# Designing a minibinder for a bacterial CheR-type methyltransferase domain-containing protein

Target sequence: MSFSQFFKNVELISELIDHVKILINFQSEIRIWDAGCGMCHSTYMMAILLAESIGMQAYTDKVTIIATDIDELRTFKSNAEIGIYPKSNLTNMPNDLVSKYFEEDNFYYQVKENIRQKVQYKRHDLLTYKSVGSDFDAIICSNVMHHFSPIEQGKVLDMFTSSLKSGGMIFRV

Starting minibinder sequence: MKKKYKNLKLKIIHLKFPDGDEDDFKDDDEVRILIYDEDDEIILSADMSFKEAKKYRKKIKKQNQ

Every structure and binding outcome here was computed, and none was measured in an experiment.

## 1. S45A+K59E+Q63Y

Variant S45A+K59E+Q63Y was predicted to be strongly affinity-enhancing and became the working design. On the binder's third strand, Ala45 gave up the serine's hydrogen bond to the backbone of target Thr75, but still rested against that residue and kept its backbone hydrogen bond to target Asn79.

On the binder's helix, Glu59 only grazed target Phe107, as the lysine had. Tyr63 lay against target Asn106 and Phe107, which the glutamine had hardly reached, and binder Ile35 also met Phe107. Better burial of that exposed aromatic ring may have helped, though the three changes were not separated.

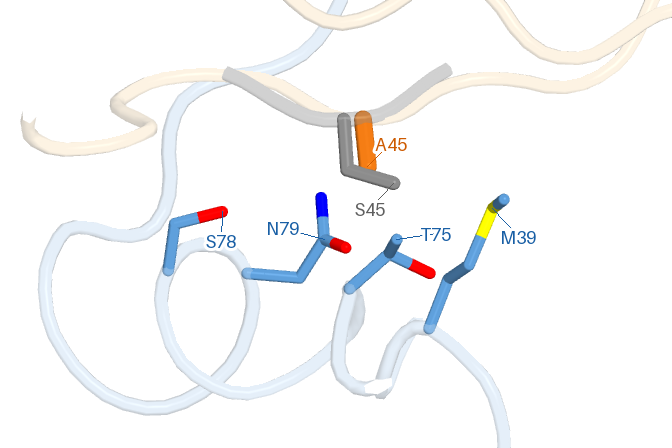
S45A beside target Met39, Thr75, Ser78 and Asn79, with the old side chain in gray, the new one in orange and target residues in blue. Here and below, any dashes link polar atoms that lie close in one sampled model; some don't hold up in repeat predictions, and the text doesn't count them.

## 2. Y63D

The predicted change in binding for Y63D was a decrease, so Tyr63 stayed. The aspartate still touched target Asn106 and Phe107 and added a hydrogen bond to Asn106. Binder Tyr56 gained contacts, but binder Pro18 left target Leu73 and binder Ile35 left Phe107. A small charged group was probably a poor substitute for a broad ring beside a phenylalanine, even with the extra bond.

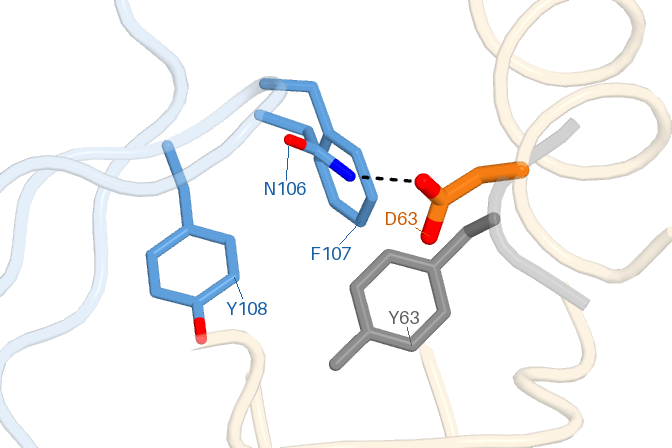
Y63D with target Asn106, Phe107 and Tyr108.

## 3. L44M

Introducing L44M into the binder raised its predicted affinity, and the change was carried forward. Both side chains on this third-strand position lay against target Ile84, Tyr85 and Pro86, so the contacts alone did not explain the gain. Methionine is longer, unbranched and more flexible, and may have settled more closely onto this hydrophobic surface.

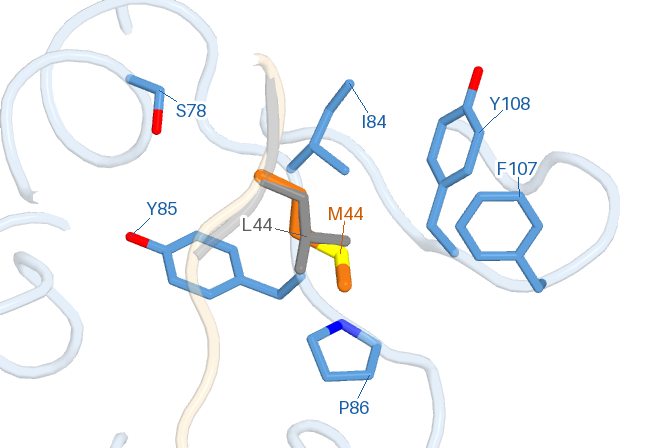
L44M with target Ser78, Ile84, Tyr85, Pro86, Phe107 and Tyr108.

## 4. E52F

Variant E52F came out as strongly affinity-lowering in the prediction and was dropped. Neither residue at this position in the binder's helix made steady contact with the target. Elsewhere, binder Tyr56 gained contact with target Pro86 and a hydrogen bond to the Phe107 backbone, while binder Pro18 lost target Leu73. These shifts did not clearly account for so large a loss.

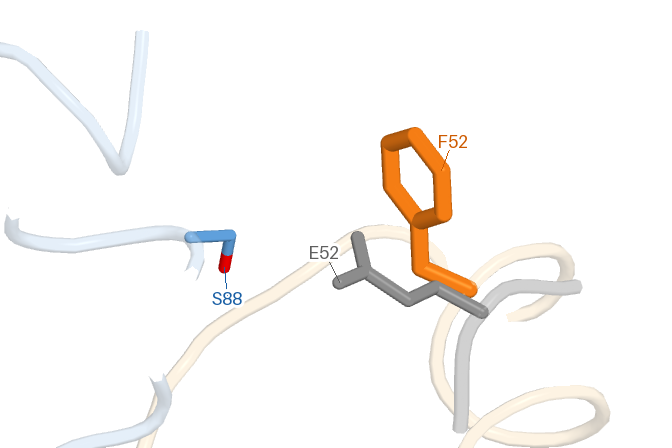
E52F with target Ser88.

## 5. D47I

For D47I, computed binding decreased sharply, and Asp47 was retained. Isoleucine on the third strand touched target Met39 just as the aspartate had, and binder Met48 and Tyr56 gained contacts. However, binder Arg32 lost both its contact with Met39 and its hydrogen bond to target Thr75, and binder Pro18 lost target Leu73. A hydrophobic residue might seem the natural partner for methionine, but the aspartate's charge may have been holding Arg32 in place.

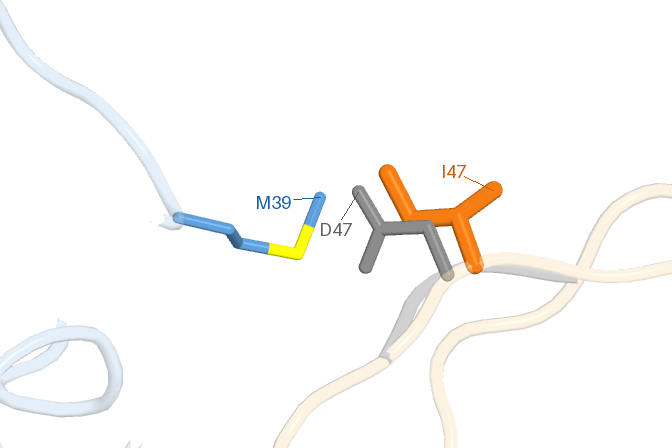
D47I with target Met39.

## 6. Y63L

Putting Y63L into the binder lowered its predicted affinity, leaving the working design unchanged. Leucine reached the same target residues as tyrosine, Asn106 and Phe107, and binder Tyr56 picked up target Pro86. Taken with the aspartate result, this suggested that the site favored a large, flat ring and that hydrophobicity alone was insufficient.

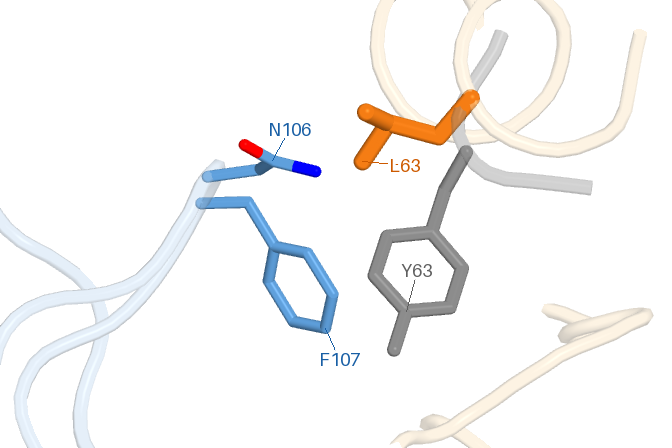
Y63L with target Asn106 and Phe107.

## 7. Y5F

Variant Y5F was predicted to be affinity-enhancing and joined the working design. This residue, in a loop near the binder's N terminus, leaned on target Ile84 before and after the change. With no new contact to explain the gain, one plausible reading is that removing the hydroxyl spared a polar group from sitting against a hydrocarbon side chain.

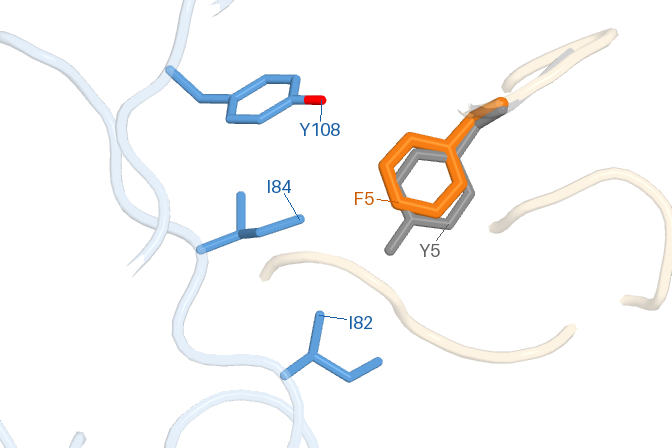
Y5F with target Ile82, Ile84 and Tyr108.

## 8. M44I

The modelled effect of M44I was a large decrease in binding, so Met44 remained. In the working design, the methionine now spanned target Ile84, Tyr85, Pro86 and Phe107. Isoleucine kept Ile84 and Phe107 and reached Tyr108, but lost Tyr85 and Pro86, although binder Tyr56 gained Pro86. Branching next to the backbone probably kept it from following the surface that both leucine and methionine had covered.

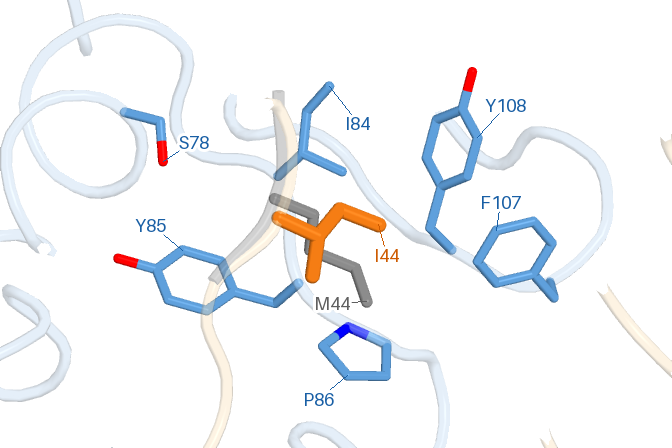
M44I with target Ser78, Ile84, Tyr85, Pro86, Phe107 and Tyr108.

## 9. I35W

Introducing I35W greatly lowered predicted affinity, and it was set aside. Ile35, on the binder's second strand, had touched target Phe107, and tryptophan extended this to Pro86. Several other contacts shifted: binder Ile42 traded packing against target Ser78 for a backbone hydrogen bond, binder Asp47 lost target Met39, and binder Ile60 lost Phe107. Despite further new contacts from binder Met44 and Tyr56, the bulky ring seemed to disturb the fit.

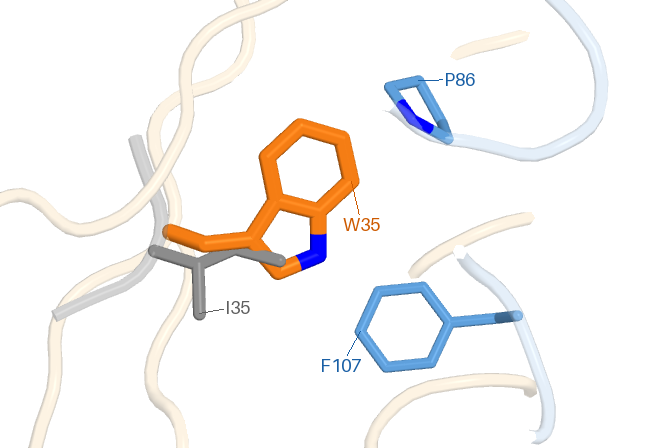
I35W with target Pro86 and Phe107.

## 10. F5Y+L34K+Y63S

Variant F5Y+L34K+Y63S was modelled as strongly affinity-lowering, and none of its changes was kept. Tyr5 no longer rested on target Ile84 and only brushed Ile82 and Tyr108. Lys34, on the second strand, kept the leucine's contact with target Thr75 and added a hydrogen bond to it, while binder Arg32 lost its own bond there. Ser63 kept target Phe107 but lost Asn106.

Binder Lys4 also lost its hydrogen bond to target Gln110, and binder Pro18 left target Leu73. All three changes reduced nonpolar character or surface at the interface, but the loss could not be assigned to any one of them.

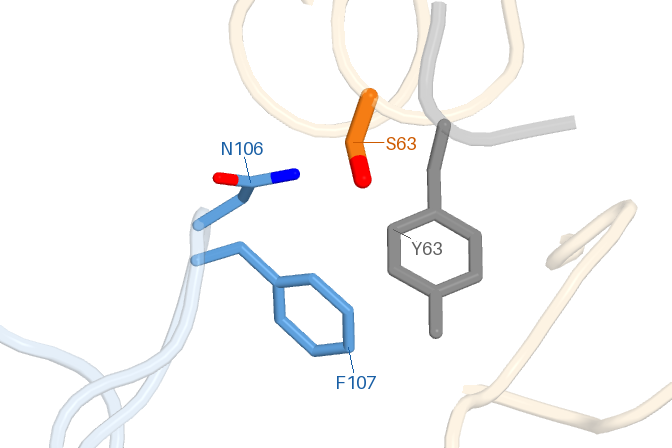
The Y63S change of this variant, with target Asn106 and Phe107.

## 11. M44R

Predicted binding fell steeply with M44R, and the working design kept its methionine. The arginine variant could not be placed on the target with confidence, so its contacts were unknown. Arginine is also long and flexible, but it would have brought a charge to the largely nonpolar patch of target Ile84, Tyr85, Pro86 and Phe107, which was probably costly.

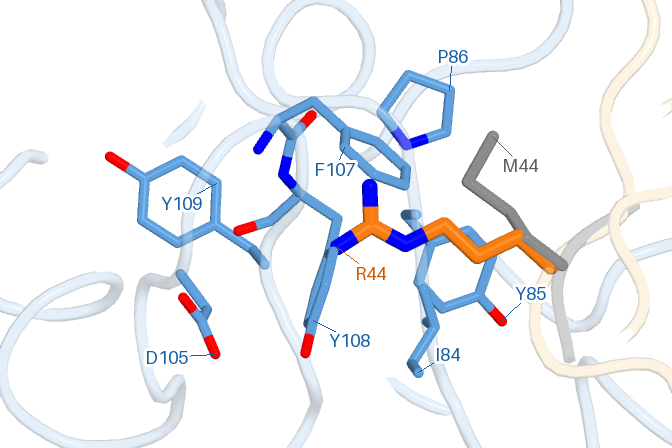
M44R laid onto the earlier design's pose, with target Ile84, Tyr85, Pro86, Asp105, Phe107, Tyr108 and Tyr109.

## 12. A45T

Introducing A45T lowered the binder's expected affinity, so Ala45 stayed. Threonine kept the packing against target Thr75 and the backbone bond to Asn79, and restored the hydrogen bond to the Thr75 backbone that serine had once made. Binder Glu52 gained a bond to target Ser88, while binder Pro18 lost target Leu73. Where the two backbones came this close, the added bulk and the burial of a hydroxyl may have cost more than the bond returned.

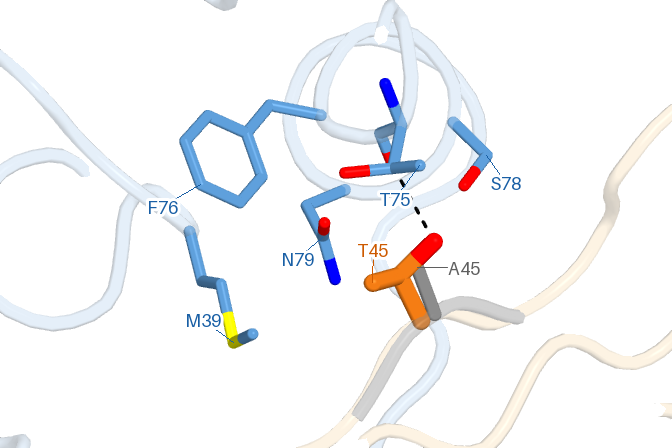
A45T with target Met39, Thr75, Phe76, Ser78 and Asn79.

## 13. E30D

Variant E30D was predicted to be roughly affinity-preserving and was not adopted. Glu30, on the binder's second strand, had touched target Phe3, whereas the shorter aspartate made no steady contact. That contact therefore appeared to contribute little.

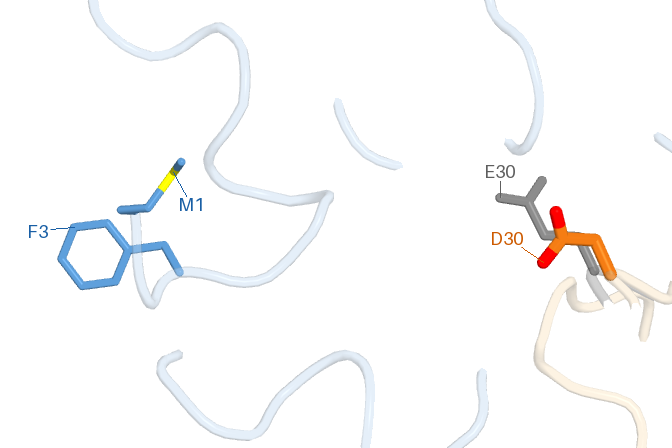
E30D with target Met1 and Phe3.

## 14. I35F

The computed change in binding for I35F was a large decrease, and Ile35 was retained. Phenylalanine still met target Phe107, and binder Tyr56 gained target Pro86, but binder Ile42 came away from target Ser78. As with tryptophan, the ring was probably too bulky here, although an aromatic residue had suited position 63 beside the same target phenylalanine.

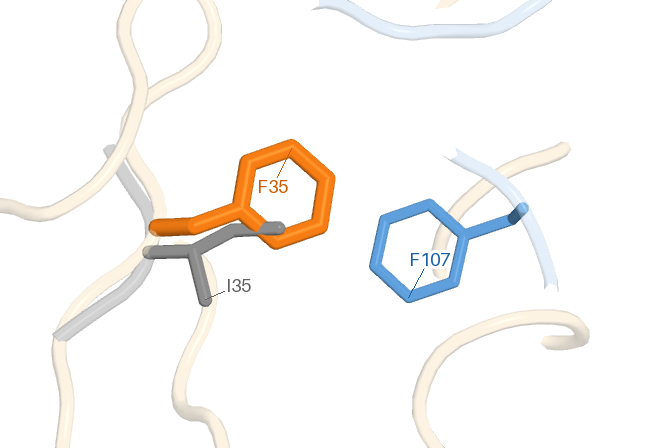
I35F with target Phe107.

## 15. Y63S

Introducing Y63S alone lowered predicted affinity, so it was not carried forward. Serine touched target Phe107 but not Asn106, and binder Met44 lost Phe107. Binder Tyr56 gained target Pro86 and a hydrogen bond to the Phe107 backbone, which again did not offset the missing ring. The decline was smaller than for F5Y+L34K+Y63S, suggesting that the other two changes had together added to that loss.

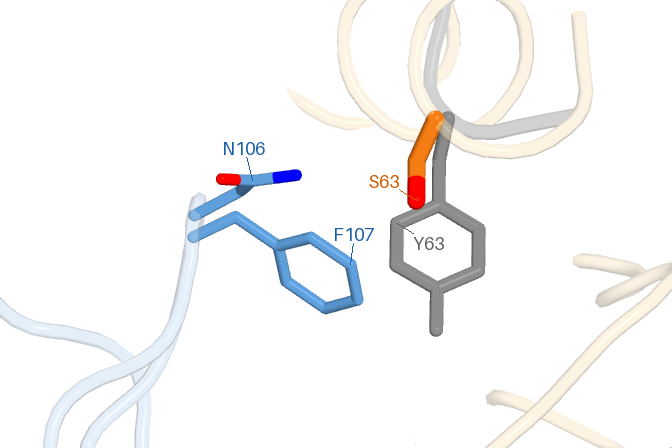
Y63S with target Asn106 and Phe107.

## 16. I42Q+S49T+I60L

Variant I42Q+S49T+I60L was predicted to leave affinity about the same, and the working design stood. In the binder loop before the third strand, Gln42 kept the isoleucine's contact with target Ser78 and added hydrogen bonds to Ser78 and the Thr75 backbone. Thr49, on that strand, lost the serine's faint contact with target Phe3, and Leu60, on the helix, touched target Phe107 as the isoleucine had.

Binder Met44 gained a backbone bond to Ser78, but binder Leu8, Ile35 and Met44 all lost Phe107. The polar gains and packing losses may have cancelled.

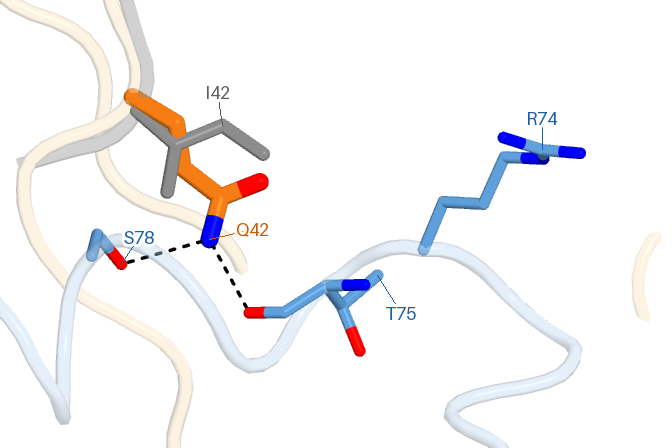
The I42Q change of this variant, with target Arg74, Thr75 and Ser78.

## What the predictions favor for this target

The best design carried Y5F+L44M+S45A+K59E+Q63Y. It was predicted to bind far better than the starting design, with a confidently modelled interface.

Final sequence: MKKKFKNLKLKIIHLKFPDGDEDDFKDDDEVRILIYDEDDEIIMAADMSFKEAKKYRKEIKKYNQ

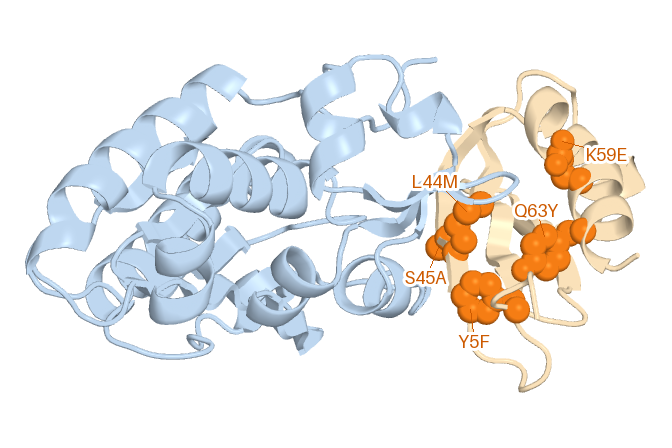
The whole final complex, with the target in pale blue, the binder in pale orange and side chains that differ from the start as orange spheres.

The predictions favor close, nonpolar coverage of target Ile84, Tyr85, Pro86 and Phe107. Binder Leu8, Ile35, Met44, Tyr56, Ile60 and Tyr63 all met Phe107, and shape mattered among them. The preferred residues were a flexible methionine at 44, a compact isoleucine at 35 and a broad tyrosine at 63, along with phenylalanine at 5 against target Ile84.

Around target Thr75 and Asn79, the predictions favor a small alanine at binder position 45, with its backbone bonded to Asn79. They also favor keeping Asp47 beside target Met39, along with binder Arg32, which touched Met39, Thr75 and Phe76 and hydrogen-bonded to Thr75.

The changes to avoid, by these predictions, are arginine or isoleucine at binder position 44, aromatic rings at 35, smaller residues at 63, threonine at 45, and the hydrophobic replacements tried at Asp47 and Glu52. Extra hydrogen bonds were a poor guide, since several variants gained them with no improvement in predicted affinity.